# A nanobody against a Bacteroides T9SS type A sorting domain

The target is a T9SS type A sorting domain-containing protein from Bacteroides.

Target sequence: MYYYHLQSYQTFNPAKGSTAINCYIPLETVNAYIQIYNTMGGMVLKLPIGTKGQNEIYVDTYKLPNGIYIYSLVTDGRLIDTKRMIIAN

Starting nanobody, numbered sequentially along the chain rather than by an antibody scheme: QVQLVESGGGLVQAGGSLRLSCAVSGRTFSIRNNGWFRQAPGKEREFVAGISVSDGSTYVADSAKGRFTISRDNAKNSVYLQMDSLKPEDTALYYCAANPFSEELVIRMPPFYLYWGQGTQVTVSS

Modelled complex:
Amino acid sequence: MYYYHLQSYQTFNPAKGSTAINCYIPLETVNAYIQIYNTMGGMVLKLPIGTKGQNEIYVDTYKLPNGIYIYSLVTDGRLIDTKRMIIAN
Amino acid sequence: QVQLVESGGGLVQAGGSLRLSCAVSGRTFSIRNNGWFRQAPGKEREFVAGISVSDGSTYVADSAKGRFTISRDNAKNSVYLQMDSLKPEDTALYYCAANPFSEELVIRMPPFYLYWGQGTQVTVSS
């Protein structure tokens, strides 16, 4: 059992978007994704995680309306954790 | 591993009442939310009611507000749905479900429920 350290934070780098997501991916993991949902339950983004260990994933938020979103970590087909984030462009 | 078993479904006349029960077993310490969902033939599964294990906050879909009440007995690891003033539109297969996520926004969202019961049929005759 692993502690994946899923969290999000606002960024101040306009070239990378307004939001970054941190997570730790166990070394034996084959597939990992961040899935982002609106509050209606619709998936709006699916972001592959290509590296193991500590990751920082920048979300291209300029195409998303400001508001509350749900982001989720999925590894090897299993929903591991889910949290809310705010997108404020 | 978590197992959920629903009971209490059946045939009832419009205006009547039923109480659904859900026995929760297995690794119940990981559960953060319980929910009731329903699915009528040819329709998508929809949220009916949910409850947070940590603080007992409840959530009820607009279609059931004022008529349905969700509750939980922590000592028995059981979840209940009291359904009053039943309508033919309430006819559906009712599912008990659970998830381990502290994020309460997902309590209404079926994709975030990891554990599901087999369902109990509720049929409301006019």
């Amino acid at each position: 059992m692993y502690y994946y350290h899923l969290q999000s934070y606002q960024t101040f780098n306009p070239a990378k978007g307004s939001t970054a997501i941190n997570c730790y991916i166990p070394l034996e993991t084959v597939n990992a994704y961040i899935q982002i949902y609106n509050t209606m339950g619709g998936m709006v983004l699916k972001l592959p995680i290509g590296t193991k260990g500590q990751n920082e994933i920048y979300v291209d938020t300029y195409k998303l309306p400001n508001g509350i979103y749900i982001y989720s970590l999925v590894t090897d087909g299993r929903l591991i954790d889910t949290k809310r984030m705010i997108i404020a462009n | 591993q978590v197992q959920l078993v629903e009971s209490g479904g059946g045939l009832v006349q419009a205006g009547g009442s039923l109480r659904l029960s859900c026995a929760v077993s297995g690794r119940t310490f990981s559960i953060r939310n319980n929910g009731w969902f329903r699915q009528a033939p040819g329709k998508e599964r929809e949220f009916v009611a949910g409850i947070s294990v940590s603080d007992g906050s409840t959530y009820v879909a607009d279609s059931a507000k004022g008529r349905f009440t969700i509750s939980r007995d922590n000592a028995k690891n059981s979840v209940y749905l009291q359904m009053d003033s039943l309508k033919p539109e309430d006819t559906a297969l009712y599912y008990c479900a659970a998830n381990p996520f502290s994020e309460e926004l997902v309590i209404r969202m079926p994709p975030f429920y990891l554990y599901w019961g087999q369902g109990t049929q509720v049929t409301v005759s006019s």

Every structure and outcome here is computed, reflecting how a predictive model sees the interface and not anything measured at the bench.

## Around the target's Tyr37

The first mutant changes the binder's phenylalanine 112 to tyrosine, and it underperforms the starting design in silico by a wide margin. Phe112, in CDR3, lies against the target's Tyr37, Ile70, Leu79 and Thr82, a largely nonpolar patch formed by strand residues. With tyrosine there, the prediction cannot settle on a placement for the binder. The only addition is a hydroxyl, so the likely reading is that the site has no room or no hydrogen-bonding partner for it. The starting design remains the running best.

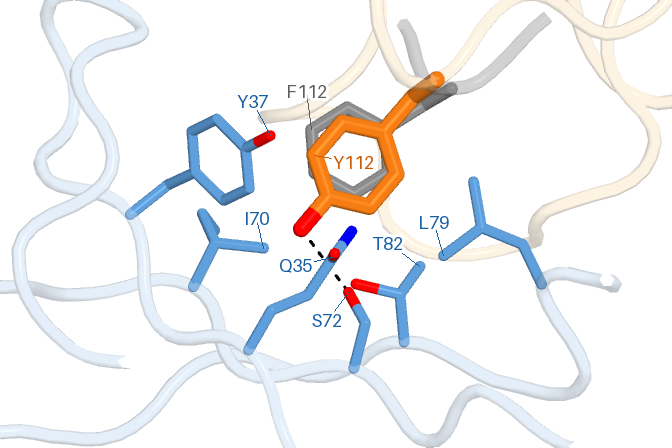
Phenylalanine 112 to tyrosine beside the target's Tyr37, Ile70, Leu79 and Thr82, with the old side chain in gray, the new one in orange and target residues in blue. Each close-up shows one of several predicted models, with close polar atoms joined by dashes; the text counts only contacts that most of the models share.

Next door, proline 111 to lysine outperforms the starting design in silico. The proline only grazes the target's Leu79, whereas the lysine rests against the target's Tyr37 and hydrogen-bonds to the backbone of its Gly41. Lysine seems well suited here, with a hydrocarbon stem to lay along an aromatic ring and an amino group that can reach a loop carbonyl. Elsewhere, the binder's Glu103 loses contact with the target's Ile70. Lys111 is carried forward in the new running best.

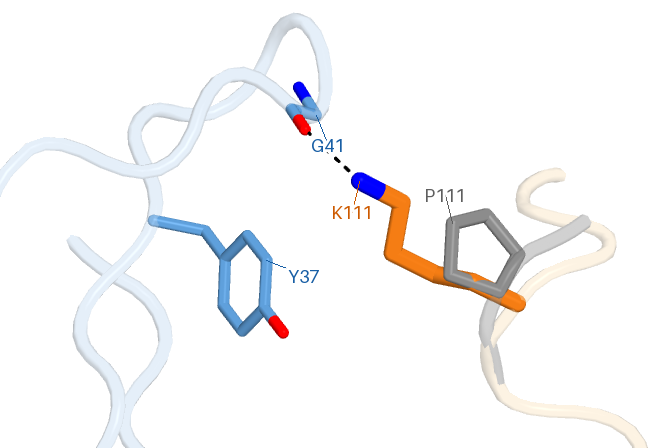
Proline 111 to lysine, with the target's Tyr37 and Gly41.

## CDR1 and the middle of CDR3

Changing serine 30 to arginine, in the binder's CDR1, leaves the design level with the running best in silico. The serine has no consistent contact with the target, and the much longer arginine only brushes Met1 at the start of the target chain. So glancing a touch probably buries too little surface to matter, and Ser30 stays.

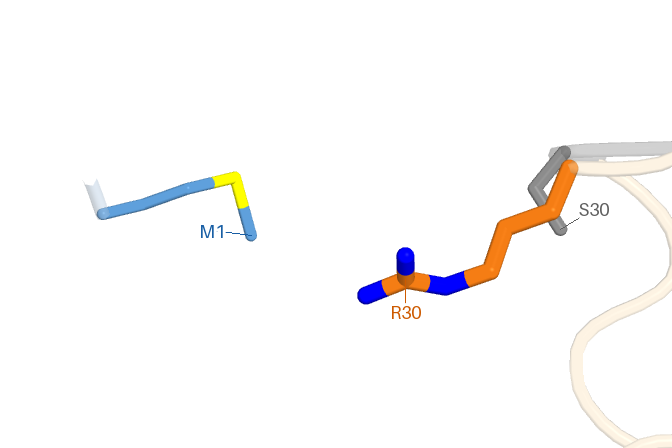
Serine 30 to arginine, with the target's Met1.

The next mutant combines glutamate 104 to aspartate, valine 106 to threonine and methionine 109 to isoleucine, and it outperforms the running best in silico. Binder position 104 makes no lasting contact with either acidic side chain. Val106 touches the target's Ile70 and Thr82, while threonine, similar in shape but more polar, keeps only Thr82. Met109, which in the running best lies on the target's Thr39 and Ile70, gives way to an isoleucine on the target's loop residues Met40 and Gly41. The binder's Glu103 also loses its hydrogen bond to the backbone of the target's Arg84.

A compact, branched side chain may sit well against that loop, but the contacts show losses as well as gains, and no substitution can be credited separately. All three go into the running best.

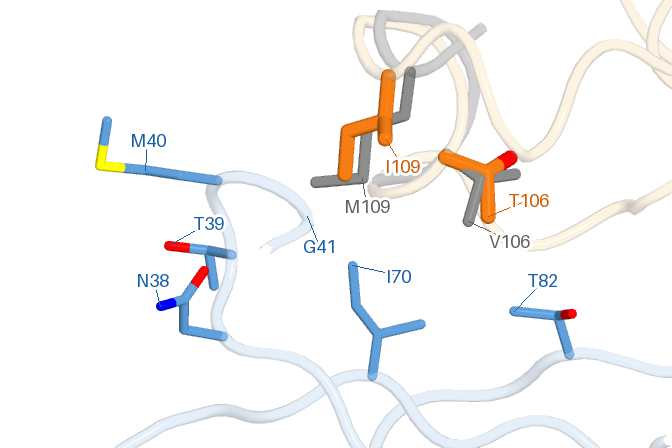
Methionine 109 to isoleucine and valine 106 to threonine, with the target's Thr39, Met40, Gly41, Ile70 and Thr82.

On this new background, serine 30 to arginine again performs on a par with the running best in silico. This time neither side chain holds any contact with the target. The two results together suggest that this CDR1 position lies outside the working interface, and the serine is retained.

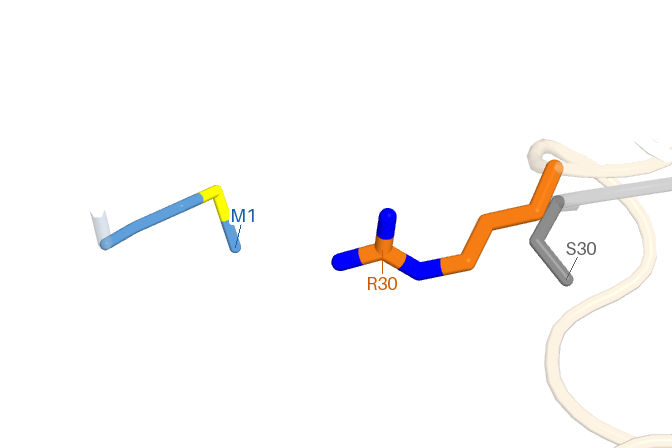
Serine 30 to arginine on the updated binder, with the target's Met1.

## Along the target's Leu79 to Arg84 strand

The mutant with glutamate 103 to valine heavily underperforms the running best in silico. The binder's Glu103 lies along the target's Lys83 and Arg84 and forms a salt bridge with the arginine. Valine still touches Lys83 but loses Arg84 altogether, and the binder's Thr106 comes away from the target's Thr82. A short, neutral side chain offers these basic residues no counter-charge, which probably accounts for much of the drop. Glu103 is kept.

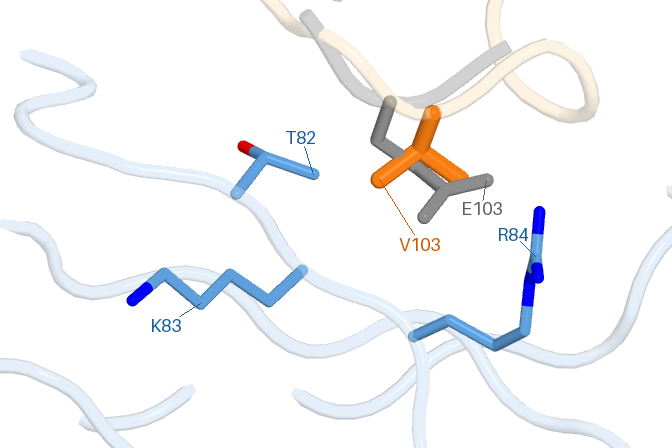
Glutamate 103 to valine, with the target's Thr82, Lys83 and Arg84.

With phenylalanine 101 to tyrosine, the binder also underperforms in silico by a large margin. Phe101 covers the target's Leu79, Asp81 and Thr82. The tyrosine keeps Asp81 and Thr82, but trades the nonpolar contact with Leu79 for a hydrogen bond to that residue's backbone. A new hydrogen bond can look like progress, yet a polar group must shed water to make one, and here it apparently does not repay the loss of a close fit. The running best is unchanged.

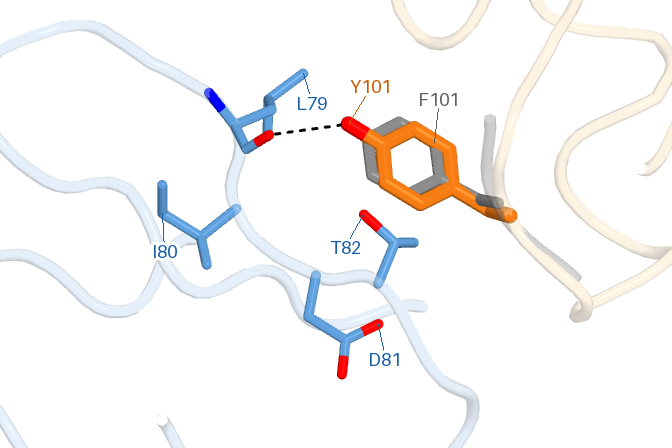
Phenylalanine 101 to tyrosine, with the target's Leu79, Ile80, Asp81 and Thr82.

Substituting leucine 105 to asparagine gives a mutant that severely underperforms in silico. The binder's Leu105 rests on the target's Ile70 and Arg84, and with asparagine no reliable arrangement of the complex emerges. The two side chains are of broadly similar size, which points to polarity as the trouble: an amide is a poor partner for an isoleucine or for the hydrocarbon part of an arginine. The leucine stays.

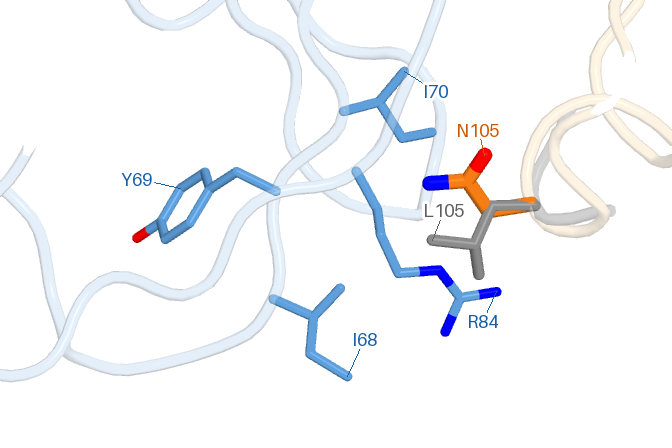
Leucine 105 to asparagine, laid onto the earlier design's pose, with the target's Ile68, Ile70 and Arg84.

Toward the end of CDR3, leucine 114 to tyrosine underperforms the running best in silico, though less steeply than the substitutions just described. The binder's Leu114 makes only a light touch on the target's Leu79. Tyrosine leans on that residue more fully and hydrogen-bonds to its backbone. The contacts therefore look richer, and they do not explain the decline. Leu114 is retained.

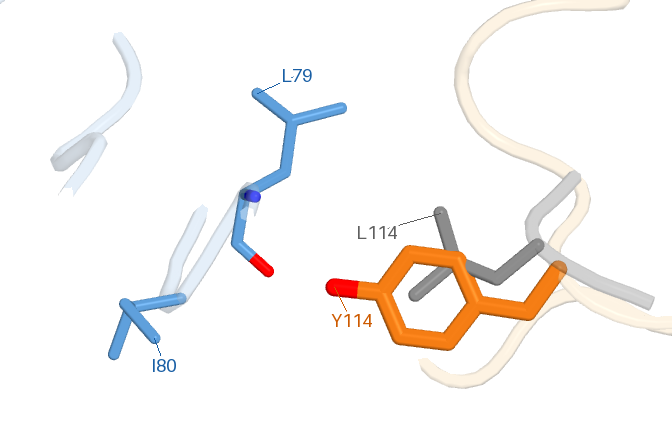
Leucine 114 to tyrosine, with the target's Leu79 and Ile80.

Taken together, phenylalanine 101 to isoleucine, leucine 105 to lysine and phenylalanine 112 to leucine drastically underperform in silico. The original residues span the target's strands, from Tyr37 and Leu79 across Ile70 and Thr82 to Arg84, and the mutant yields no dependable model of the complex. Both rings give way to smaller aliphatic groups, while a positive charge arrives where it would face the target's Arg84. Any of these could hurt, and this mutant cannot apportion the damage. None is kept.

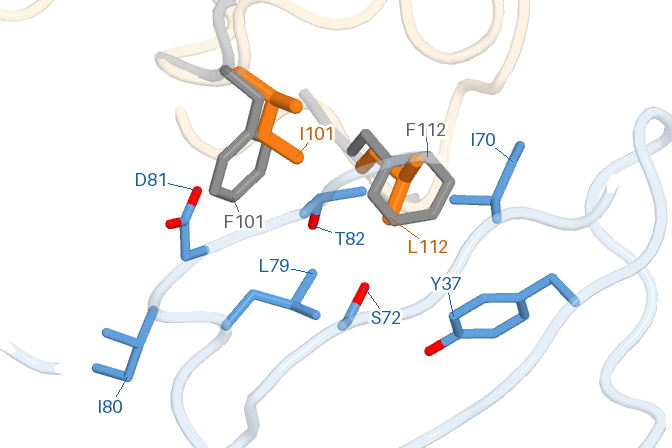
Phenylalanine 112 to leucine and phenylalanine 101 to isoleucine, laid onto the earlier design's pose, with the target's Tyr37, Ile70, Leu79, Asp81 and Thr82.

## The target's Met40 loop and the base of CDR3

Isoleucine 109 to leucine roughly matches the running best in silico. Both isomers sit against the target's Met40 and Gly41. This loop seems to accept a medium-sized nonpolar side chain without much regard to where it branches. The running best keeps Ile109.

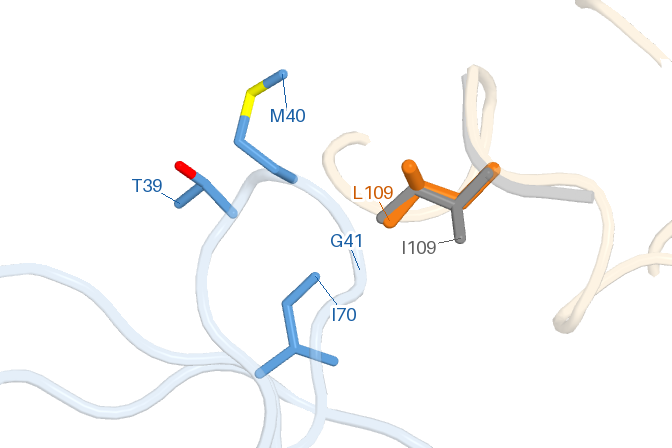
Isoleucine 109 to leucine, with the target's Thr39, Met40, Gly41 and Ile70.

Near the start of CDR3, asparagine 99 to methionine outperforms the running best in silico. Neither side chain keeps up a contact with the target, so the effect appears to be indirect. The binder's Phe101 now reaches the target's Ile80 as well, and its Thr106 shifts from the target's Thr82 to Ile70. Methionine may change how the base of the loop is supported and so adjust the way CDR3 meets the strands, though the contacts do not establish that. The mutant with Met99 becomes the running best.

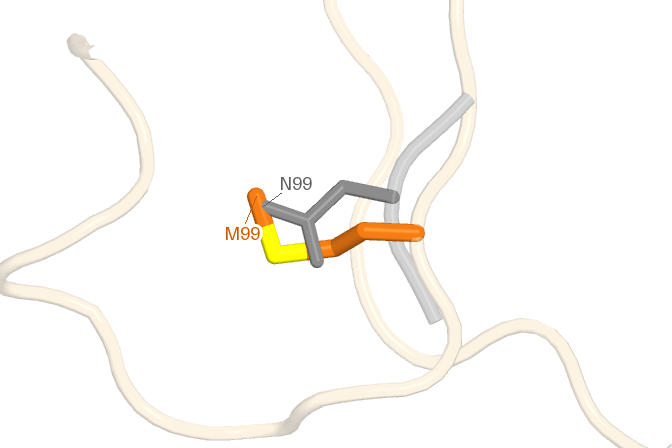
Asparagine 99 to methionine, with no target residue near enough to be drawn.

## CDR3 across the target's Ile70 and Thr82

A mutant carrying phenylalanine 101 to tyrosine, glutamate 103 to isoleucine and leucine 105 to glutamate greatly underperforms the running best in silico. The binder's Tyr101 holds the target's Asp81 and Thr82 but gives up Leu79 and Ile80. Ile103 touches the target's Thr82 and Lys83 and loses Arg84. Glu105 takes over the salt bridge to Arg84 and meets the target's Thr39 and Ile68, leaving Ile70 behind.

Supplying the salt bridge from another position is thus not enough in this combination. Tyr101 is already costly alone, so the separate effects of the other two substitutions remain unknown. All three are dropped.

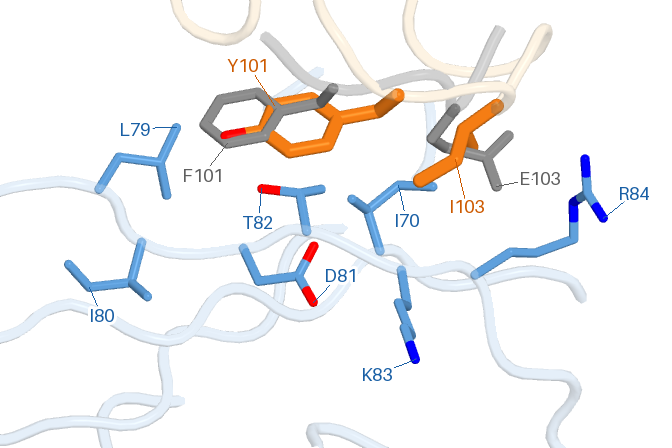
Phenylalanine 101 to tyrosine and glutamate 103 to isoleucine, with the target's strand residues Leu79 through Arg84.

Combining leucine 105 to phenylalanine, phenylalanine 112 to tyrosine and leucine 114 to threonine produces another mutant that underperforms badly in silico. In the running best, Leu105 meets the target's Ile70 and Arg84, Phe112 covers the patch between Tyr37 and Thr82, and Leu114 rests on Leu79. The mutant has no trustworthy placement. Tyr112 alone does the same to the starting design and could be sufficient here, so little can be concluded about Phe105 or Thr114. The running best stands.

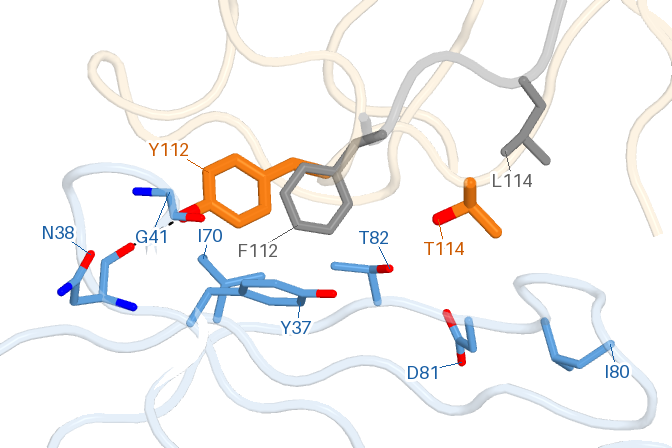
Phenylalanine 112 to tyrosine and leucine 114 to threonine, with the target's Tyr37, Ile70, Ile80 and Thr82.

Phenylalanine 112 to lysine underperforms sharply in silico. In place of a ring seated on the target's Tyr37, Ile70, Leu79 and Thr82, the binder offers a flexible, charged chain, and the model finds no convincing way to join the proteins. Burying a charge on that patch is probably expensive. Read alongside the tyrosine result, this suggests a site that needs a fully nonpolar side chain, and Phe112 stays.

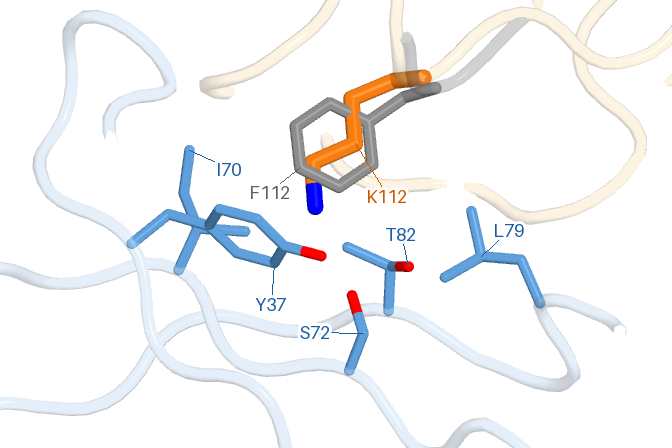
Phenylalanine 112 to lysine, laid onto the earlier design's pose, with the target's Tyr37, Ile70, Leu79 and Thr82.

On its own, phenylalanine 101 to isoleucine strongly underperforms the running best in silico. The binder's Phe101 extends over the target's Leu79, Ile80, Asp81 and Thr82. Isoleucine keeps only Thr82 from that stretch and picks up the target's Ile70, while the binder's Phe112 loses its own contact with Thr82. Since tyrosine also fares poorly here, neither hydrophobicity nor aromaticity seems sufficient, and the strand probably favors the flat, unsubstituted ring. The substitution is not kept.

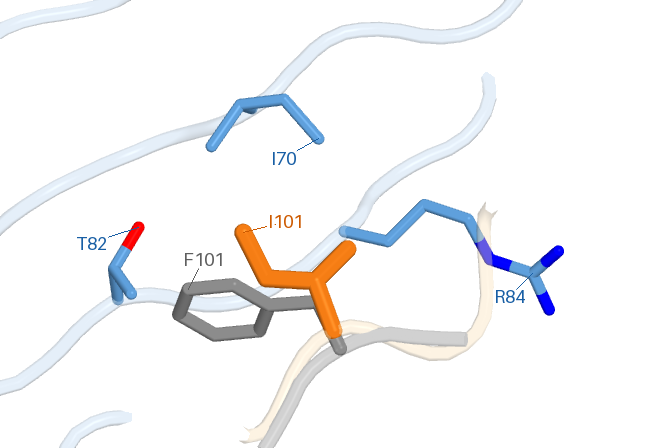
Phenylalanine 101 to isoleucine, with the old binder laid onto the new pose and the target's Ile70, Thr82 and Arg84 drawn.

## The complex as a whole

The best design overall carries asparagine 99 to methionine, glutamate 104 to aspartate, valine 106 to threonine, methionine 109 to isoleucine and proline 111 to lysine. It outperforms the starting nanobody in silico by a wide margin, and its interface is predicted with confidence.

Final sequence: QVQLVESGGGLVQAGGSLRLSCAVSGRTFSIRNNGWFRQAPGKEREFVAGISVSDGSTYVADSAKGRFTISRDNAKNSVYLQMDSLKPEDTALYYCAAMPFSEDLTIRIPKFYLYWGQGTQVTVSS

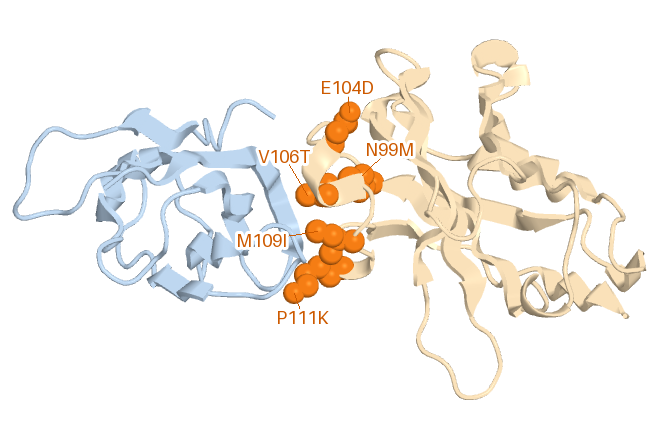
The whole final complex, with the target in pale blue, the binder in pale orange and side chains that differ from the start as orange spheres.

## What this target wants from a binder

The predictions favor an interface carried by CDR3, with phenylalanine at binder positions 101 and 112. The first covers the target's Leu79 to Thr82, and the second sits on its Tyr37, Ile70, Leu79 and Thr82. Beside them, the models prefer a nonpolar leucine at 105 against the target's Ile70 and Arg84, and a glutamate at 103 to pair with that arginine.

Around this core, they favor lysine at binder position 111 for the target's Tyr37 and Gly41 backbone, isoleucine or leucine at 109 for the Met40 loop, and leucine over tyrosine at 114. Methionine at 99 appears to help without touching the target. Asp104 and Thr106 are supported only as part of a combination, and arginine at 30 makes no real difference.

The predictions argue against adding a hydroxyl to either phenylalanine, replacing the ring at 101 with isoleucine, putting a charge at 112 or an amide at 105, and removing the acid at 103. They also caution against counting on a new hydrogen bond, since tyrosine at either 101 or 114 gains one to the target's Leu79 backbone and still underperforms in silico.